# Reading the interface of a minibinder and a dioxygenase subunit

A helical methionine, ringed by hydrophobic binder side chains, marks this site on the 3-phenylpropionate/cinnamic acid dioxygenase small subunit from Saccharopolyspora. Nothing here is measured in a lab: structures and outcomes alike are computed.

Target sequence: MSTAEVRAEVEDLLAAYALGYDEGDPELIAECFTADAELSLEVGGEEPAGPFRGREAIVEMMRATARSQSDRRRHVLTNLVLQHEGDRARARCYLTLFAVADGALRAVTTGDYLTEMHRTEQGWRLTRLRIRLDLPY

Starting 94-residue minibinder: SDGMTPEEREKEKAKLSRLIKVLERFMAKYDPEKQELFKIAIKFAKDLRDDKVEKDPGLRKAAKELKDKATEETKELQEFLVNLVKVVLFGDAI

Computed backbone of the complex, before any changes:
């Protein structure tokens, strides 16, 4: 598989993750991860959360987190840099999160994703997602 | 960097109230031993919402209580609960 083909599939994978979260689609989110995937969250100045270990735990955490939120969110992923070798890939991209509430649009936060992925018979899947949110100073 | 405006504090209290409801729904699906772990997380969330504890020392105490209460069979749930609370308190996006 060429690097261009891998890039296209990885972009689709990350888009599916973002849409799955923003549209409240836990099955779409679950399909983005391998069964034994890990997810962690870092916010500058705070203790890290995670790792959440395994697809089921990741999806349960995302459902709980989404239910604790009351706005309509849009995860915007940009600036993808990809490295791949055989059936493994690593990618970094920026996250810009927007929210709509009470008729107003606001930027909620920024950060980046550091990802590790493995090619499966069903396509590329996340084995690790490390989310690093910027600390406002 | 540590100060919270009254508006930010009200948003945090609302987030904690929603987290409590989610934890109560999850708890209802589990056996009594696992429910004891949920009760520790729920108590911390309520105490923080009601200004009975400080966030960082309160979280450390709740995490210790969860760890002390957990058995080999419930260790994964204990880790999940600690991490979920951290995500809700410190993560605005995933």
């Amino acid at each position: 598989m060429s690097t261009a083909e891998v890039r296209a599939e990885v972009e689709d994978l990350l888009a599916a993750y973002a849409l799955g979260y923003d549209e409240g689609d836990p099955e779409l989110i679950a399909e983005c991860f391998t069964a034994d995937a890990e997810l962690s969250l870092e916010v500058g100045g705070e203790e890290p959360a995670g790792p959440f270990r395994g697809r089921e735990a990741i999806v349960e955490m995302m459902r709980a987190t989404a239910r604790s939120q009351s706005d309509r969110r849009r995860h915007v992923l940009t600036n993808l840099v990809l490295q791949h070798e055989g059936d493994r890939a690593r990618a970094r991209c920026y996250l810009t999160l927007f929210a709509v509430a009470d008729g107003a649009l606001r930027a909620v936060t920024t950060g980046d994703y550091l990802t590790e992925m493995h090619r499966t018979e069903q396509g590329w899947r996340l084995t690790r997602l490390r989310i690093r949110l910027d600390l406002p100073y | 960097s540590d100060g919270m405006t009254p508006e930010e504090r009200e948003k945090e209290k609302a987030k904690l109230s929603r987290l409590i409801k989610v934890l109560e729904r999850f708890m209802a699906k589990y056996d009594p031993e696992k429910q004891e772990l949920f009760k520790i997380a729920i108590k911390f969330a309520k105490d923080l919402r009601d200004d009975k504890v400080e966030k960082d020392p309160g979280l450390r105490k709740a995490a210790k209580e969860l760890k002390d209460k957990a058995t080999e069979e419930t260790k994964e749930l204990q880790e999940f609960l600690v991490n979920l609370v951290k995500v809700v308190l410190f993560g605005d996006a995933i």

Every change is made in the binder. Each variant is built on, and compared with, the baseline: the best design so far.

## Variant 1

Problem: If the binder carries Phe26→Trp + Lys86→Glu, does predicted binding get stronger?

Solution: No, it is predicted to weaken sharply, with no reliable pose. In the baseline, Phe26 touches target Ala64 and Lys86 forms a salt bridge with target Glu47. Glutamate could turn that attraction into repulsion, though tryptophan's bulk may also matter.

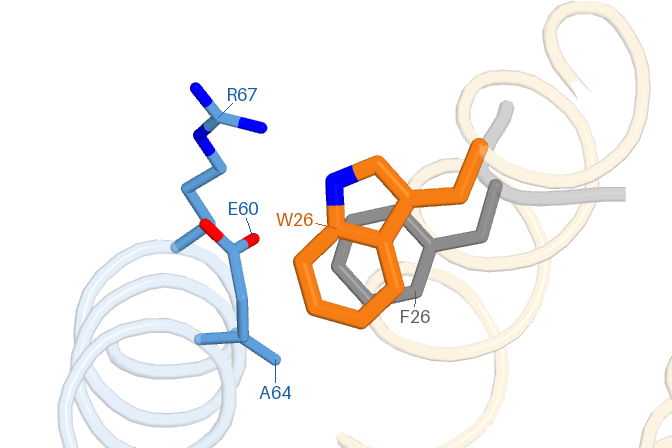
Phe26→Trp near target Glu60, Ala64 and Arg67, with the old side chain gray, the new one orange and target residues blue. In every panel, a dashed line is a polar contact in that particular model; a bond that most other predictions lack is treated as absent in the text.

## Variant 2

Problem: What happens to binding when the binder carries Arg18→His + Ile94→Val?

Solution: Predicted binding stays about level, so the baseline stands. Position 18 trades a hydrogen bond to the target backbone at Ser68 for one at Arg63. The terminal valine keeps its backbone hydrogen bonds to target Tyr17 and Tyr113 and still meets Met61 and Ile131.

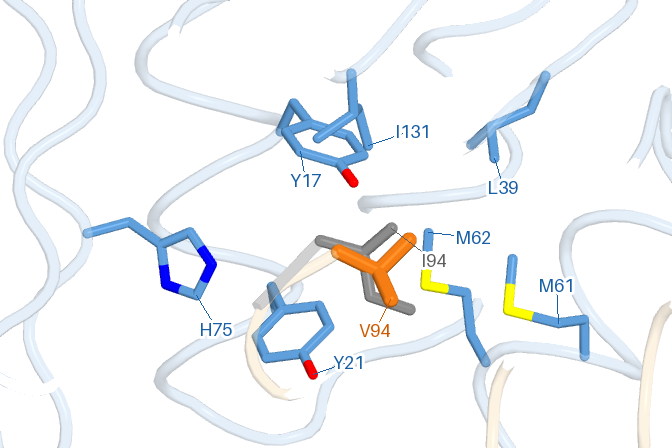
Ile94→Val among target Tyr17, Tyr21, Leu39, Met61, Met62 and Ile131.

## Variant 3

Problem: Does Val87→Trp compromise predicted binding relative to the baseline?

Solution: Yes, severely, and no dependable complex emerges. Val87, on helix 4, nestles against target Phe52, Met61 and Thr65, where an indole ring probably cannot fit.

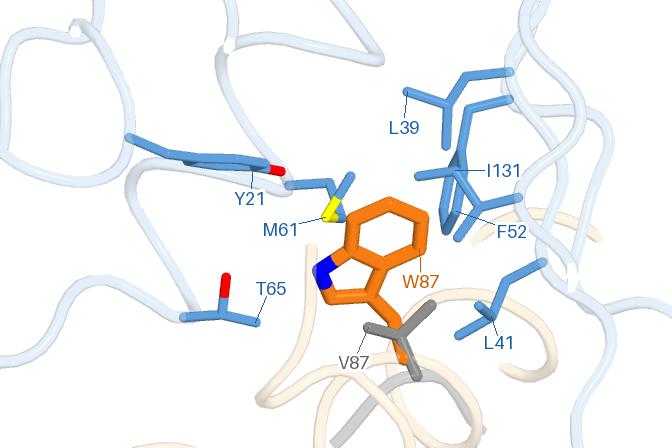
Val87→Trp with target Leu41, Phe52, Met61 and Thr65.

## Variant 4

Problem: Does binding get worse or better with Lys86→Gly?

Solution: Much worse, by prediction, and the binder's placement becomes uncertain. Lys86 pairs with target Glu47, hydrogen-bonds to the Pro48 backbone and lies against Ala49. Glycine has no side chain to reach that loop and may also loosen helix 4.

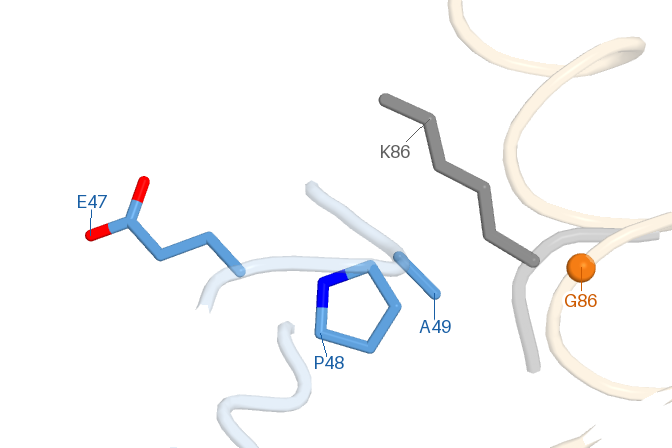
Lys86→Gly beside target Glu47, Pro48 and Ala49.

## Variant 5

Problem: Is Asp56→Thr + Phe80→Ile enhancing, neutral or detrimental for predicted affinity?

Solution: Strongly detrimental, with no trustworthy pose. Threonine removes a negative charge near target Glu46, which seems harmless. Phe80, however, covers target Phe52, Ala57, Glu60 and Met61, so losing its broad ring is the likelier cause, although neither change is tested alone.

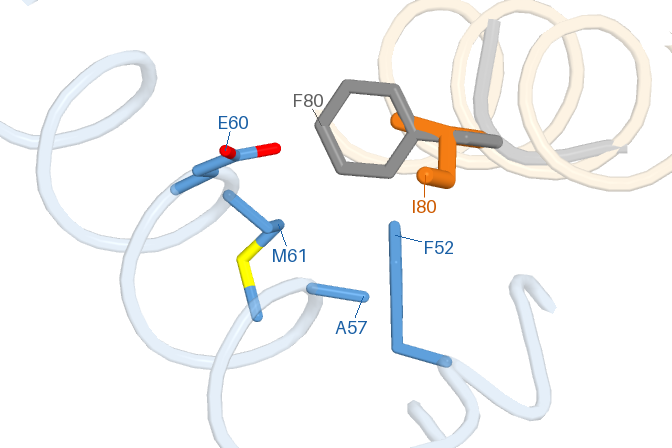
Phe80→Ile, laid onto the baseline pose, with target Phe52, Ala57, Glu60 and Met61.

## Variant 6

Problem: How does Val87→Tyr + Phe90→Tyr alter the interaction?

Solution: The modelled interaction is greatly diminished, and its geometry is unresolved. Baseline Phe90 leans on target Glu46, while Val87 faces the patch around Met61. Variant 3 suggests that crowding at position 87 could suffice.

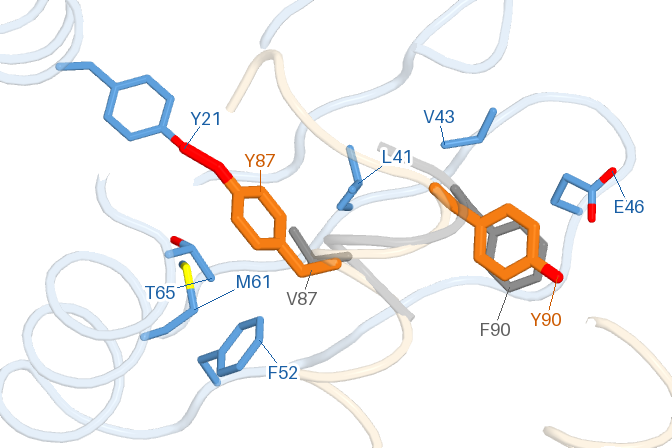
Val87→Tyr + Phe90→Tyr near target Glu46, Phe52, Met61 and Thr65.

## Variant 7

Problem: Would Asn83→Met + Ile94→His strengthen binding?

Solution: No, predicted binding weakens greatly, leaving no convincing fit. Methionine cannot reproduce Asn83's hydrogen bond to the backbone of target Gly50. Histidine brings a polar ring where Ile94 meets target Tyr21, Met61 and Ile131. Either could be responsible.

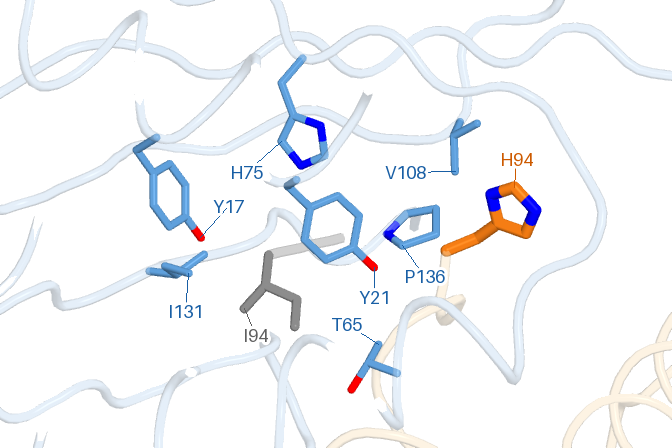
Ile94→His, laid onto the baseline pose, among target Tyr17, Tyr21, His75 and Ile131.

## Variant 8

Problem: What happens to binding with Lys86→Met?

Solution: Predicted binding deteriorates badly, and the binder cannot be placed reliably. Methionine keeps much of lysine's length and suits a helix, but lacks the charged amine. With variant 4, this suggests that the polar links to target Glu47 and Pro48 are what count.

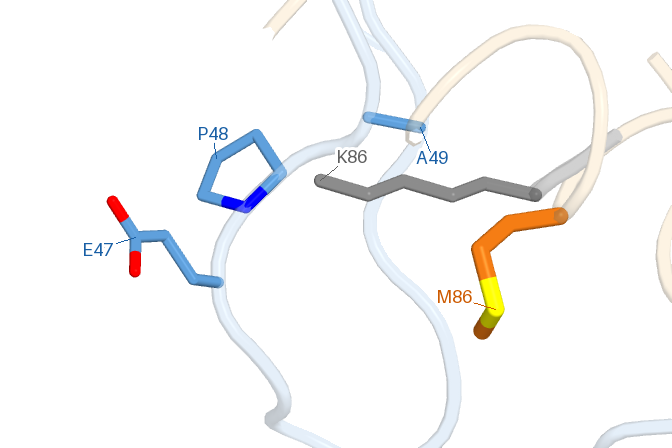
Lys86→Met beside target Glu47, Pro48 and Ala49.

## Variant 9

Problem: Does Asp56→Lys + Ile94→Val compromise binding?

Solution: No, it is a large predicted improvement, and both changes enter the baseline. On helix 3, a like-charge encounter with target Glu46 becomes a salt bridge. Val94 keeps most of isoleucine's contacts, exchanging target Thr65 for Met62. Valine also appears in the level variant 2, so the charge reversal is the likelier contributor, though it is not isolated.

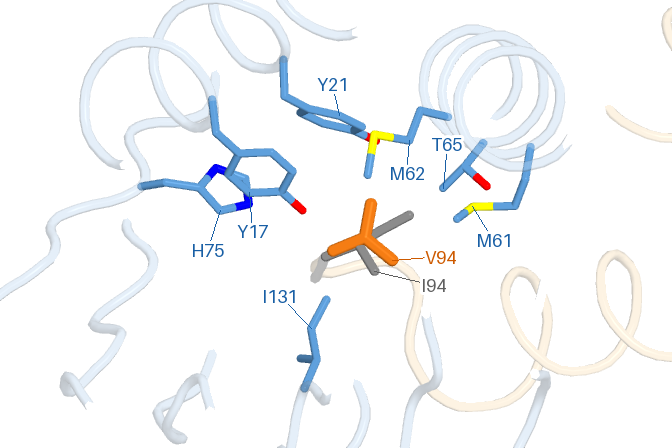
Ile94→Val among target Tyr21, Met61, Met62, Thr65 and Ile131.

## Variant 10

Problem: Is binding worse or better with Phe90→Asn + Ala93→Phe?

Solution: Far worse, as modelled. Position 90 moves from target Glu46 to Val43, and Phe93 only grazes target Arg67 and Arg73. The whole binder shifts, separating Lys15 from target Ser68 and Val22 from target Arg67. The tail may lack room for a ring, or the lost ring at 90 may matter.

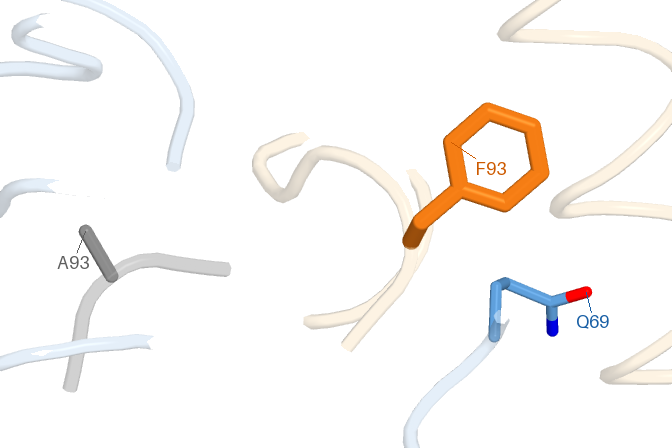
Ala93→Phe near target Gln69, with the old binder laid onto the new pose.

## Variant 11

Problem: How would you classify Arg18→Leu + Phe90→Tyr for predicted affinity: enhancing, neutral or detrimental?

Solution: Roughly neutral, so neither change is kept. Leu18 gives up a hydrogen bond but still touches target Ser68, and Tyr90 rests on target Glu46 as phenylalanine does. That hydrogen bond appears dispensable.

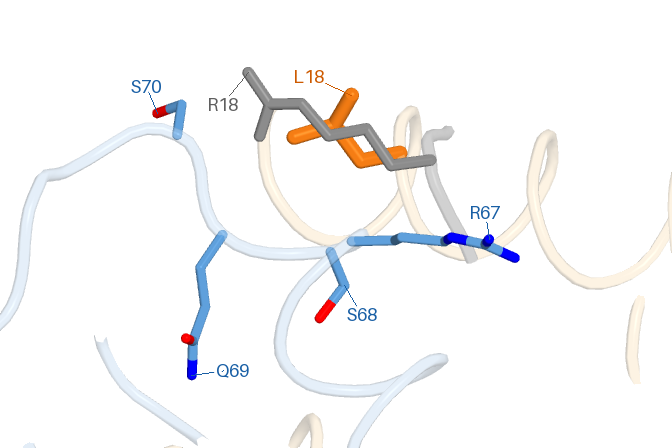
Arg18→Leu near target Arg67, Ser68, Gln69 and Ser70.

## Variant 12

Problem: How does Arg25→Glu alter the interaction?

Solution: The predicted interaction is greatly enhanced, and Glu25 joins the baseline. Arg25, on helix 1, holds a positive charge close to target Arg67, whereas glutamate forms a salt bridge with it. This single change apparently replaces repulsion with attraction.

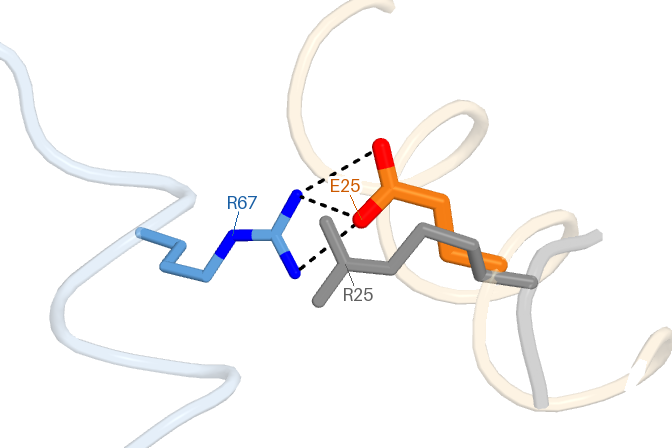
Arg25→Glu beside target Arg67.

## Variant 13

Problem: If the binder carries Asn83→Thr + Ala93→Ile, does binding get stronger?

Solution: No, it is expected to weaken markedly, and no credible pose remains. Threonine may be too short to reach the backbone of target Gly50, while isoleucine may crowd the spot where Ala93 meets target Leu133. Their effects cannot be separated.

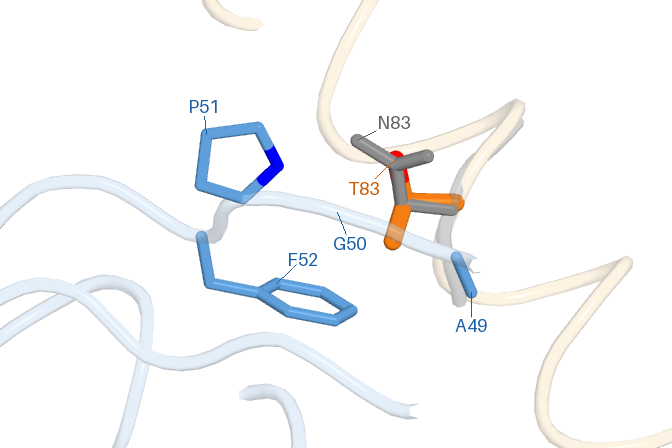
Asn83→Thr beside target Ala49, Gly50, Pro51 and Phe52.

## Variant 14

Problem: What happens to binding when the binder carries Asn83→Arg?

Solution: Predicted binding deteriorates steeply. Arginine still touches target Gly50 and Phe52, but its hydrogen bond goes to the Pro51 backbone. Meanwhile Lys86 loses its bonds to target Glu47 and Pro48, and Val87 leaves target Thr65. The longer side chain seems to disturb its neighbors' grip.

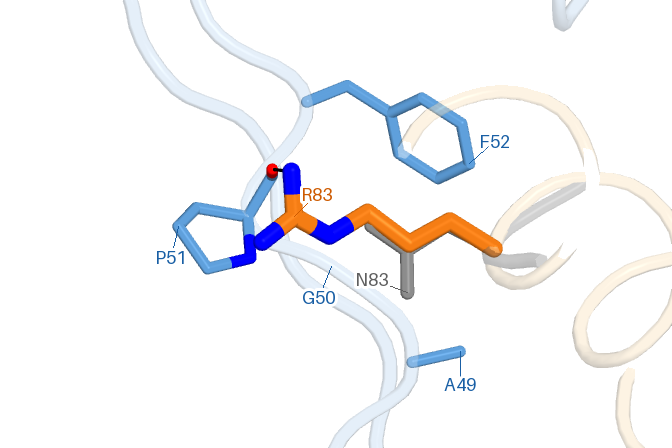
Asn83→Arg beside target Ala49, Gly50, Pro51 and Phe52.

## Variant 15

Problem: Does Leu19→Ile compromise predicted binding?

Solution: No, it about matches the baseline, which stays in place. Leu19, on helix 1, only brushes target Ser68. Isoleucine makes fuller contact, but nonpolar packing against a small polar residue probably adds little.

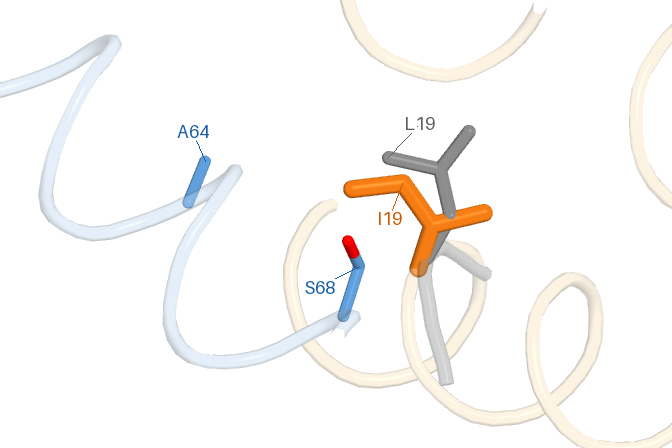
Leu19→Ile near target Ala64 and Ser68.

## Variant 16

Problem: Does binding get worse or better with Phe90→Tyr + Ala93→Pro?

Solution: Much worse, according to the prediction. Tyr90 stays on target Glu46 and makes a backbone hydrogen bond with Tyr137. Position 93 swaps target Leu133 for Leu97 and Tyr137, Asp92 gains target Gln69, and Val87 loses target Leu41. These contacts do not clearly explain the drop. Since variant 11 tolerates Tyr90, proline's rigid backbone is a reasonable suspect.

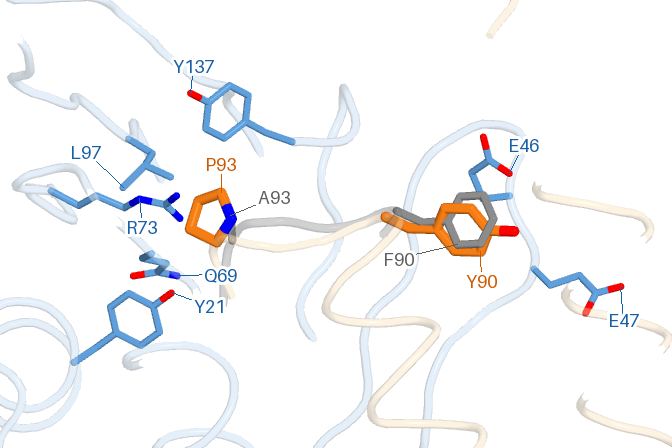
Phe90→Tyr + Ala93→Pro with target Glu46, Gln69, Leu97 and Tyr137.

## Variant 17

Problem: Is Phe26→Asp + Val85→Leu enhancing, neutral or detrimental for predicted affinity?

Solution: Enhancing, and both changes carry forward. Position 26 trades contact with target Ala64 for a salt bridge to Arg63, despite the like charge of nearby Glu60. Val87 loses target Thr65. Neither residue at 85 steadily touches the target, but leucine may favor helix 4, so either change could contribute.

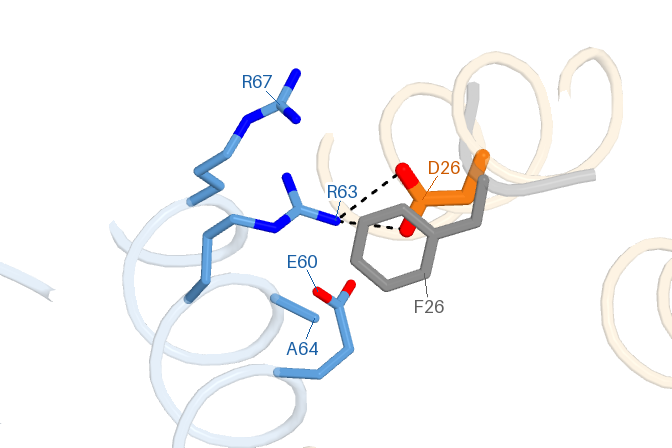
Phe26→Asp near target Glu60, Arg63, Ala64 and Arg67.

## Variant 18

Problem: How does Glu12→Lys + Asp92→Asn alter the interaction?

Solution: The predicted interaction is essentially unaltered, and the baseline holds. Position 12 has little target contact either way. Asn92 gives up the salt bridge to target Arg73 and bonds to Gln69, but hydrogen-bonds to the target backbone at Leu135 and Pro136. Val94 gains a bond to target His75 while leaving Met61 and Ile131. Gains and losses seem to cancel.

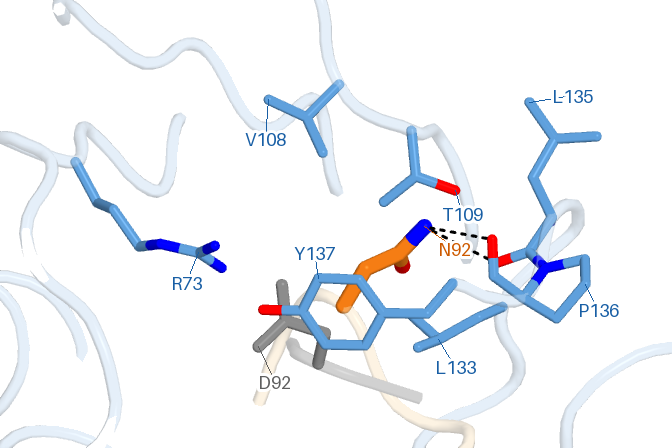
Asp92→Asn among target Arg73, Leu135, Pro136 and Tyr137.

## What the target wants

Variant 17 is the best overall, with predicted binding far above the start. It carries Arg25→Glu + Phe26→Asp + Asp56→Lys + Val85→Leu + Ile94→Val.

Final sequence: SDGMTPEEREKEKAKLSRLIKVLEEDMAKYDPEKQELFKIAIKFAKDLRDDKVEKKPGLRKAAKELKDKATEETKELQEFLVNLLKVVLFGDAV

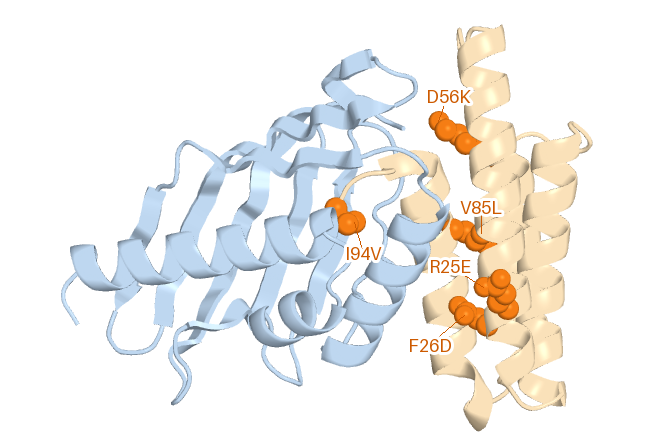
The final complex, with the target pale blue, the binder pale orange and side chains that differ from the start as orange spheres.

The predictions favor a hydrophobic face on helix 4 over target Phe52, Met61 and Ala64, made of aromatic Phe80, Leu84 and compact Val87. Beside it, Asn83's amide and Lys86's positive charge hold the target loop from Glu47 to Gly50. The tail does best with small Ala93 and an aliphatic residue 94 whose backbone reaches target Tyr17 and Tyr113.

Around this core, the predictions favor complementary charges: most clearly Glu25 opposite target Arg67 and, from paired changes, Lys56 opposite target Glu46 and Asp26 opposite target Arg63. Binder positions 12, 18, 19 and 92 tolerate the changes tried, and 90 accepts tyrosine. The predictions argue against large rings at 87 and against replacing Asn83 or Lys86. Less directly, they disfavor losing the ring at 80 or 90, bulk or proline at 93, and histidine at 94.